# Design review of an antibody Fv against a Fusarium RanBP2-type domain-containing protein

The target is a RanBP2-type domain-containing protein from the Fusarium solani species complex.

Target sequence: MVKQKEIRDDHKKWRCMQMFRTEVRCYRYNDMDIKQCANCKAKRDAGDEAINANLDKIGKLDRVEKDGTEWWEYD

Starting Fv: VH: DVQLKQSGSSLVQPSQSLSVTCTVSGFSLTNYGVHWVRQSPGKGLEWLGVIWWDGKTDYNAAFISRLSITKDNSKSQVFFKMNSLQARDTAIYYCARGLGHYSKNSPLLYWGQGTSVTVSS VL: DIQVTQTPSSLSASLGGKVTITCKTSQDTLNFFAWYQHKPGKGPRLLIHYADELIPGIPSRFSGSGSGRDYSFSISNLEPEDIATYYCLQYFSGPTFGGGTKLEIK

Computed backbone of the complex, before any changes:
């Protein structure tokens, strides 16, 4: 699987997959121009999903480096 | 395109069973839950149950004793069976797909066309 | 079971006007809350999810708000195509629809 820094053109949103309560994931869809989830306030992090304009999952955030560089793995 | 296509309308006698098949396309049953909802004149929309991607089911407590949802992933089909129908079960029955990929907390985005069920008295 | 109380049950308003529908839940649903439009002969249409987020393609004259146990839905600039029954849905635990609101436009 190819991991890349470049954001794919159809990658319009991200879905927060972070836990904000025991056994409850956030699932909030966020526009790509924000990096802090509008609901749970978690920073965009590994496991969050890449989402297209139709709300389809098109990939995931693989990792975030200490300098904030994001590596995405598209499906 | 995501589509859910349901088997046709039924006239059911009291105490008999209802069976509806929901055939899906544009997504895999191994990635999404499929829910069942009915619309009746007396109660509007009622959630009935769900079969999850892993085959586990959850049912509305009011229906659990007479409801069975199963599926065949390879045929892209979900099977709804409800026993012991009475006049109050006259409704339009829908299958629907959840919005989120592998999400148990998900609203229903794509809906079948509905199956009209009349229970004769 | 999470109970959902939707008010009002019916509503009449003028074209170009604004209406608001409310739902109250018996417990916190953590914003796992949706609004649907339902017209005869068609399946329900999801308008808003996560309490306040429009589904792609839904006009911005539809809006949602609220949190916890209190949720509101509004339609501004009412159009004839908005004649429908509207339902709220909590989808936190064992999904529950509200009782519905029939909207008429004069």
């Amino acid at each position: 699987m190819v991991k890349q820094k470049e954001i794919r053109d159809d990658h319009k949103k991200w879905r927060c997959m972070q836990m904000f309560r025991t056994e409850v994931r956030c699932y909030r869809y966020n526009d790509m121009d924000i990096k802090q989830c509008a609901n749970c306030k978690a920073k965009r992090d590994a496991g969050d999903e890449a989402i297209n304009a139709n709300l389809d999952k098109i990939g995931k955030l693989d990792r975030v480096e200490k300098d904030g560089t994001e590596w995405w793995e598209y499906d | 395109d995501v589509q859910l296509k349901q088997s046709g309308s039924s006239l059911v006698q009291p105490s008999q069973s209802l069976s509806v098949t929901c055939t899906v396309s544009g997504f895999s049953l191994t990635n999404y839950g499929v829910h069942w909802v009915r619309q009746s004149p007396g109660k509007g929309l009622e959630w009935l149950g769900v079969i999850w991607w892993d085959g586990k089911t959850d049912y509305n407590a009011a229906f659990i004793s007479r409801l069975s949802i199963t599926k065949d992933n390879s045929k892209s089909q979900v099977f709804f069976k409800m026993n012991s129908l009475q006049a109050r079960d006259t409704a339009i029955y829908y299958c629907a797909r959840g919005l989120g990929h592998y999400s148990k907390n998900s609203p229903l985005l794509y809906w079948g066309q509905g199956t009209s069920v009349t229970v004769s008295s | 079971d999470i109970q959902v109380t939707q008010t009002p049950s019916s509503l009449s308003a003028s074209l170009g006007g604004k209406v608001t529908i409310t739902c109250k839940t018996s417990q916190d649903t953590l914003n796992f809350f949706a609004w649907y439009q339902h017209k005869p002969g068609k399946g329900p249409r999801l308008l808003i999810h996560y309490a306040d987020e429009l589904i792609p393609g839904i006009p911005s004259r539809f809006s949602g708000s609220g949190s916890g146990r209190d949720y509101s839905f509004s339609i501004s600039n009412l159009e004839p195509e908005d004649i429908a029954t509207y339902y709220c849905l909590q989808y936190f635990s064992g999904p529950t629809f509200g009782g519905g609101t029939k909207l008429e436009i004069k």

All structures and changes in binding described here are computed predictions, and none has been checked by experiment.

## CDR-H3 and the light-chain loops around it

The first variant combines VH His101Tyr in CDR-H3 with VL Ile55Val in CDR-L2, with each chain numbered sequentially. VH His101 makes a backbone hydrogen bond to target Arg15 and rests against target Lys57, while VL Ile55 only grazes target Leu55. The variant ranks worse than the parent sequence, meaning the best design so far, and is set aside. It has no reliable modelled pose, so its contacts are unknown and neither mutation can be blamed alone.

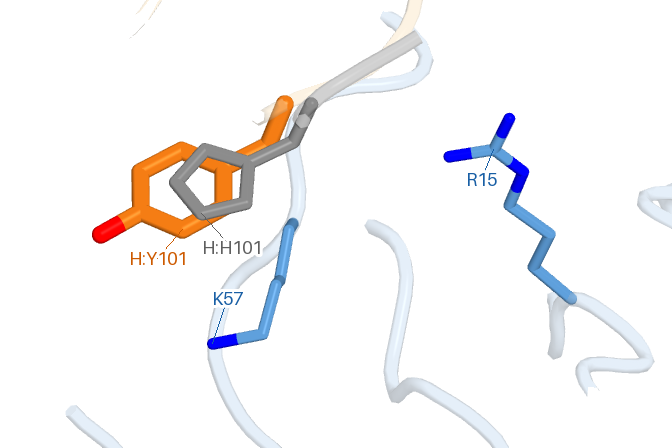
VH His101Tyr beside target Arg15 and Lys57, with the old side chain in gray, the new one in orange and target residues in blue. Here and below, any dashes link polar atoms that lie close in one sampled model; the discussion ignores those that don't recur across predictions.

VH Ser103Trp puts the largest side chain in place of a small CDR-H3 residue that lies against target Tyr27. This also ranks worse, and the Fv cannot be placed on the target with confidence. An indole could in principle stack on a tyrosine, but there may be too little room here, or the serine hydroxyl may be missed.

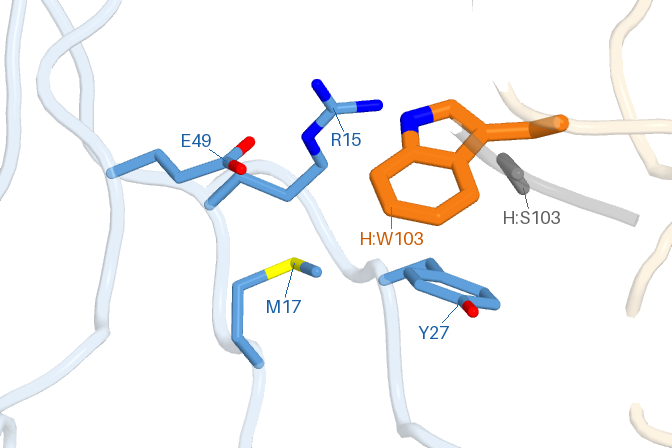
VH Ser103Trp with target Arg15, Met17, Tyr27 and Glu49.

VH His101Trp comes paired with VL Phe32Gln in CDR-L1. The histidine contacts target Arg15 and Lys57, and the phenylalanine covers target Val24. Together the mutations rank worse than the parent sequence and yield no dependable pose. Tryptophan may be too bulky, or glutamine may be a poor partner for the nonpolar valine, but the pair cannot separate these explanations.

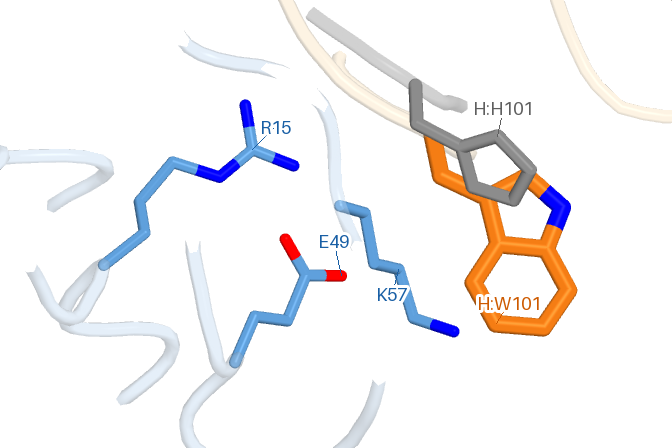
VH His101Trp among target Arg15, Glu49 and Lys57.

VH Ser103Val makes a smaller change to the serine that lies on target Tyr27. The result is a worse ranking, again with an uncertain pose, so the starting Fv remains the parent sequence. Since both valine and tryptophan lose to serine, the position probably needs a very small side chain, a hydroxyl, or both.

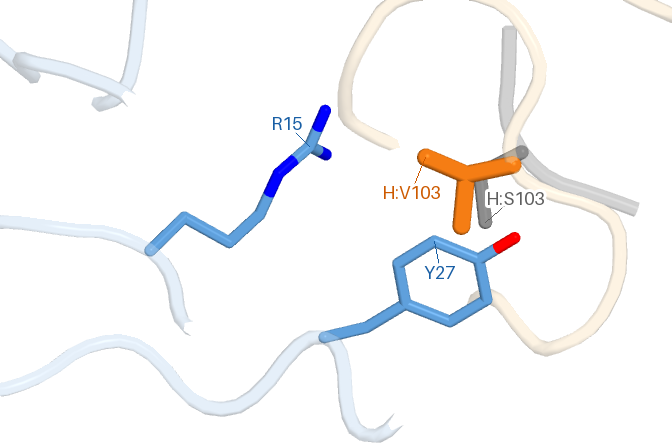
VH Ser103Val next to target Arg15 and Tyr27.

## CDR-L2 at target Lys13 and Arg28

VL Glu53Asp shortens an acidic side chain that forms salt bridges with target Lys13 and Arg28. The variant ranks better and becomes the parent sequence. The aspartate keeps the negative charge but only brushes target Lys13, Arg28 and Tyr29, and both bridges are gone. These contacts do not explain the gain. Exposed salt bridges often contribute little once the costs of shedding water and ordering long side chains are paid, which may be why these are dispensable.

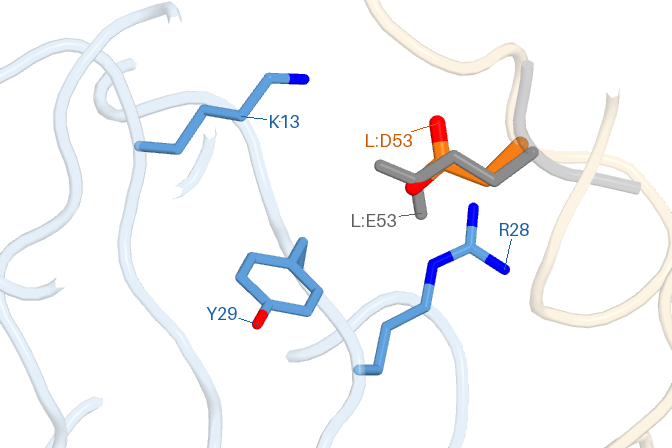
VL Glu53Asp with target Lys13, Arg28 and Tyr29.

## CDR-H3 along the target's strands

Two CDR-H3 mutations come together in VH His101Phe and Asn105Arg. The histidine has its backbone hydrogen bond to target Arg15 and its contact with target Lys57, and the asparagine leans on target Tyr27. This pair ranks better, and both mutations are carried forward.

VH Phe101 preserves the histidine's contacts, VH Arg105 stays against target Tyr27, and the unchanged VH Ser103 gains a hydrogen bond to target Arg15. A phenyl ring may suit the hydrocarbon stem of the lysine, and arginine offers a long surface to the tyrosine ring, though neither mutation can take the credit alone. Tyrosine and tryptophan at VH 101 appear only in worse-ranking pairs, so there is no support for aromatic residues in general at this position.

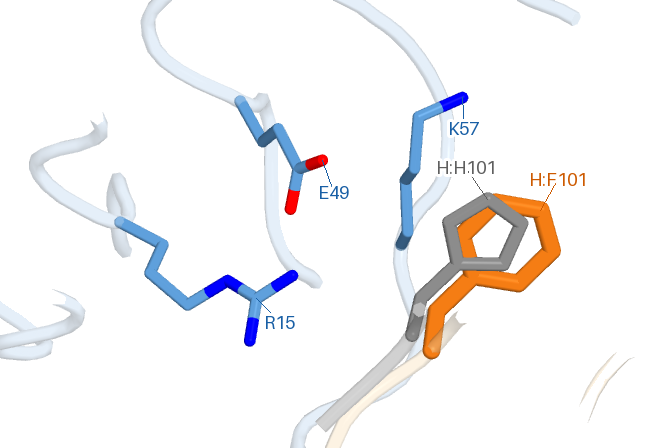
VH His101Phe with target Arg15, Glu49 and Lys57.

VH Gly100Tyr adds a large ring where glycine makes only glancing contact with target Arg15 and Tyr29. It ranks far worse than the parent sequence, and no trustworthy pose emerges. The loop may pass too close to the target to fit a ring, or it may need a backbone conformation that favors glycine. Light contact at a glycine need not mean there is space to fill.

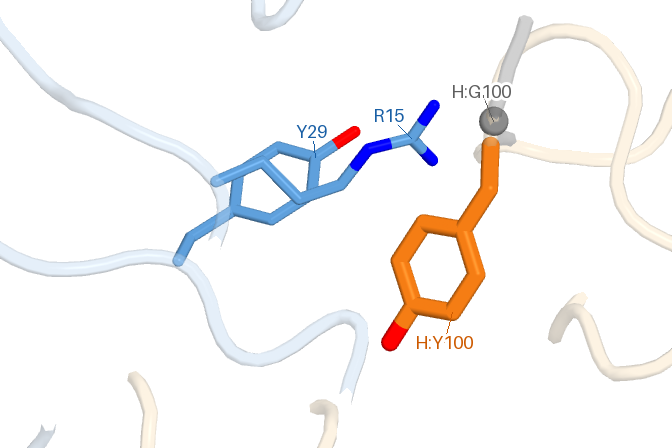
VH Gly100Tyr near target Arg15 and Tyr29.

The next variant joins VH Leu99Gly to VH Arg105Trp. In the parent sequence, the leucine nestles against target Tyr29 and Leu55, and the arginine lies on target Tyr27. The combination ranks far worse and leaves the binding mode unresolved. Losing the leucine plausibly removes a hydrophobic anchor and loosens the loop, although the rigid, uncharged tryptophan could also be responsible.

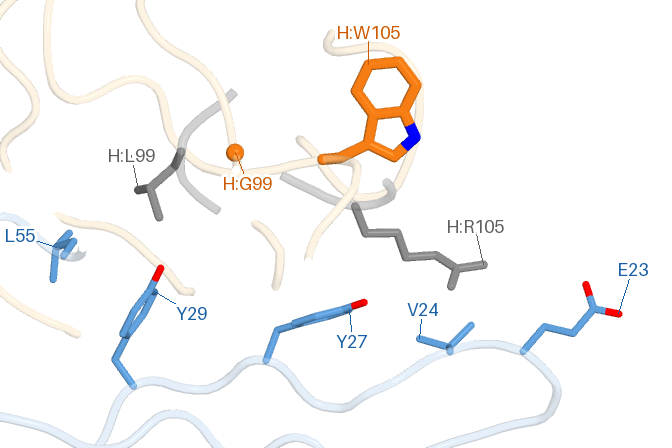
VH Leu99Gly and Arg105Trp with target Glu23, Val24, Tyr27, Tyr29 and Leu55.

VH Tyr102Gln replaces a ring that only skims target Tyr27. The variant ranks better, so glutamine enters the parent sequence. Its contact with target Tyr27 is just as marginal, which leaves the improvement unexplained at the interface. One possibility is that a smaller polar side chain is better suited to a position where a ring finds little to bury itself against.

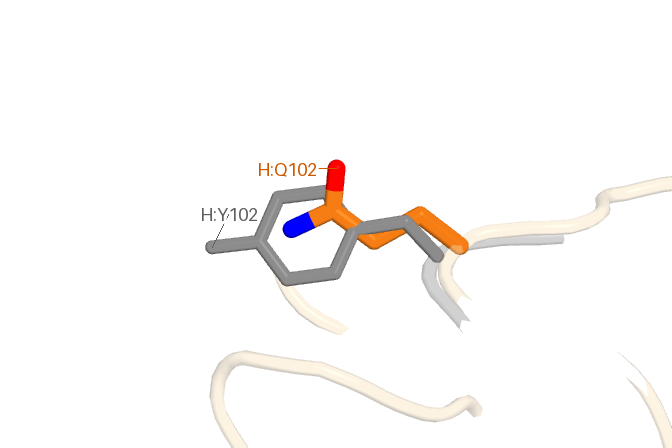
VH Tyr102Gln, with no target residue close enough to be drawn.

## The light chain around target Asn39

VL Asn31Arg in CDR-L1 and VL Tyr50Lys in CDR-L2 each add a positive charge. The asparagine just reaches target Asn39, while the tyrosine hydrogen-bonds to the backbone of target Cys26 and sits against target Tyr27 and Arg28. With both mutations the Fv ranks far worse, and its placement is too uncertain to give contacts. Loss of the well-connected tyrosine is a likely cause, and repulsion from target Arg28 may add to it, but the two mutations are not tested separately.

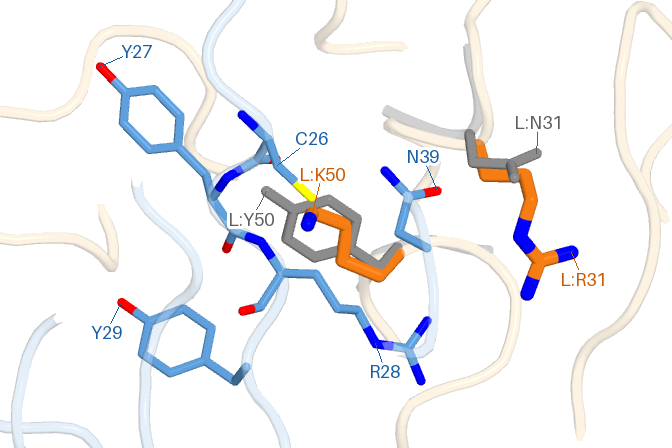
VL Asn31Arg and Tyr50Lys laid onto the parent sequence's pose, with target Cys26, Tyr27, Arg28, Tyr29 and Asn39.

## The heavy-chain CDRs

VH Asn31Asp introduces a negative charge in CDR-H1, at a residue with no persistent target contact. The ranking is essentially unchanged, and the parent sequence keeps asparagine. The aspartate finds no steady partner either, consistent with a position outside the interface.

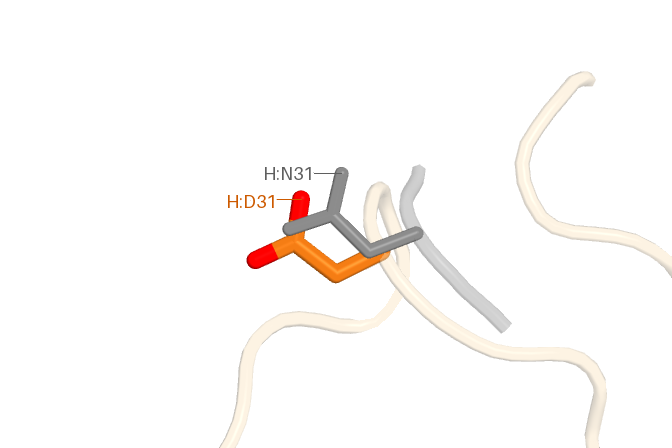
VH Asn31Asp, with no target residue near enough to appear.

VH Phe101Gln changes the residue that rests on target Lys57 and makes the backbone hydrogen bond to target Arg15. It ranks worse, so phenylalanine stays. Glutamine retains both local contacts, but VH Ser103 loses its hydrogen bond to target Arg15, and VH Arg105 loses a contact that it makes with target Val24 in the parent sequence. This single mutation suggests that the phenyl ring helps hold the rest of CDR-H3 in position, so that its value shows in its neighbors' contacts.

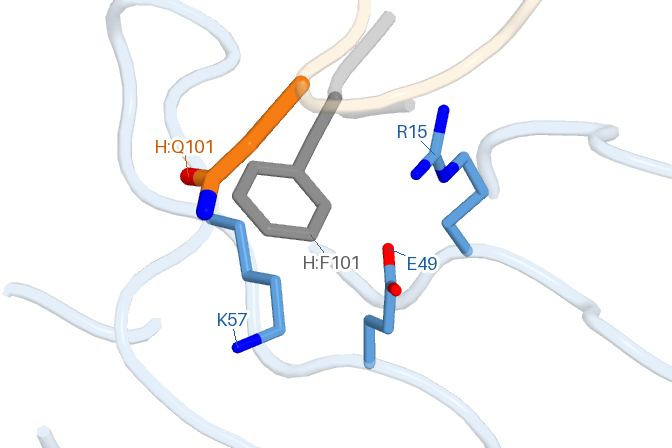
VH Phe101Gln with target Arg15, Glu49 and Lys57.

VH Trp52Tyr in CDR-H2 is combined with VH Gly98Ala near the start of CDR-H3. Neither original residue contacts the target consistently. The variant ranks better, and both mutations pass into the parent sequence. The new residues also lack steady contacts, yet VL Phe92 in CDR-L3 now settles against target Val24. The effect therefore looks indirect: alanine may stiffen the base of CDR-H3, or the smaller ring may let neighboring loops shift. Which mutation matters is unresolved.

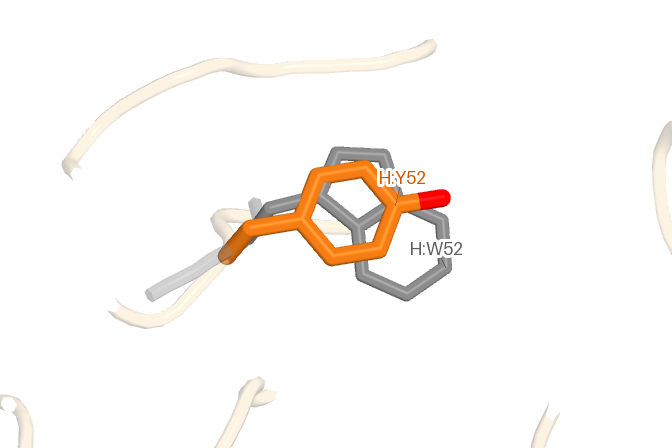
VH Trp52Tyr, with no target residue within drawing range.

## The light chain at target Leu55 and Asn39

VL Pro56Val replaces a CDR-L2 proline that presses against target Leu55. The variant ranks worse and is dropped. Valine loses that contact and only brushes target Ala53. As both side chains are nonpolar and similar in size, the difference probably lies in proline's ring shape or its restraint on the backbone.

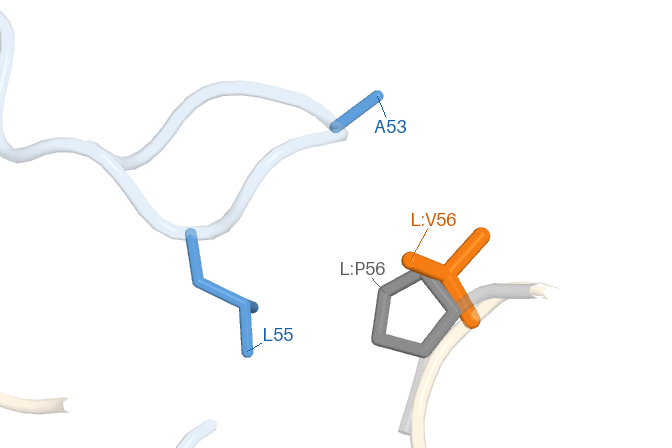
VL Pro56Val beside target Ala53 and Leu55.

VL Asn31His alters a residue that, in the current parent sequence, hydrogen-bonds to target Asn39. The two designs rank about level, and asparagine is retained. Histidine makes only faint contact with target Asn39, which suggests that the lost hydrogen bond adds little to predicted binding.

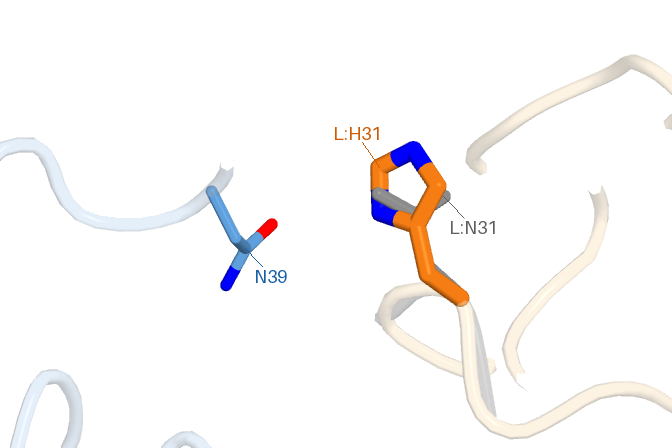
VL Asn31His next to target Asn39.

## The interface as a whole

The best design overall carries VH Trp52Tyr, Gly98Ala, His101Phe, Tyr102Gln and Asn105Arg, together with VL Glu53Asp. It ranks far better than the starting Fv, and its interface is predicted with confidence.

Best design: VH: DVQLKQSGSSLVQPSQSLSVTCTVSGFSLTNYGVHWVRQSPGKGLEWLGVIYWDGKTDYNAAFISRLSITKDNSKSQVFFKMNSLQARDTAIYYCARALGFQSKRSPLLYWGQGTSVTVSS VL: DIQVTQTPSSLSASLGGKVTITCKTSQDTLNFFAWYQHKPGKGPRLLIHYADDLIPGIPSRFSGSGSGRDYSFSISNLEPEDIATYYCLQYFSGPTFGGGTKLEIK

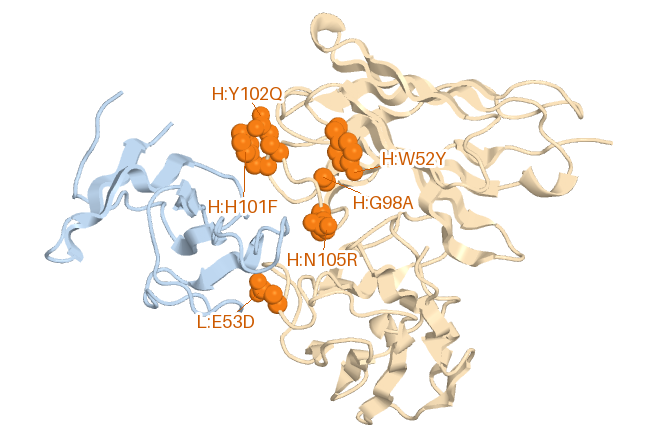
The whole complex, with the target in pale blue, the Fv in pale orange and side chains that differ from the start as orange spheres.

The predictions favor a CDR-H3 that mixes larger packing residues with very small ones. VH Leu99 supplies a hydrophobic side chain for target Tyr29 and Leu55. VH Phe101 lays a plain aromatic ring on target Lys57 and keeps the backbone hydrogen bond to target Arg15, while the long VH Arg105 spans target Val24 and Tyr27. Between them, the preferred residues are glycine at VH 100, glutamine over tyrosine at VH 102, and serine at VH 103, which hydrogen-bonds to target Arg15 and fits against target Tyr27. VH Tyr52 and Ala98 are favored as a pair despite having no steady contact.

On the light chain, the modelled interface is largely aromatic and nonpolar. VL Tyr50 lies along target Cys26 to Arg28 and hydrogen-bonds to target Asn39 and the Cys26 backbone. VL Phe32 and Phe92 cover target Val24, and VL Pro56 meets target Leu55. VL Leu30 on target Phe20, VL His49 on target Tyr29 and the salt bridge from VL Asp52 to target Arg28 complete the site, though no variant tests them. Aspartate is preferred to glutamate at VL 53, and VL 31 accepts asparagine or histidine.

The predictions argue against added bulk at VH 100 or 103, glutamine at VH 101 and valine at VL 56. With less certainty, because the evidence comes from paired mutations, they also discourage larger rings at VH 101, tryptophan at VH 105, new positive charge near target Arg28 and Asn39, and the loss of VH Leu99, VL Phe32 or VL Tyr50.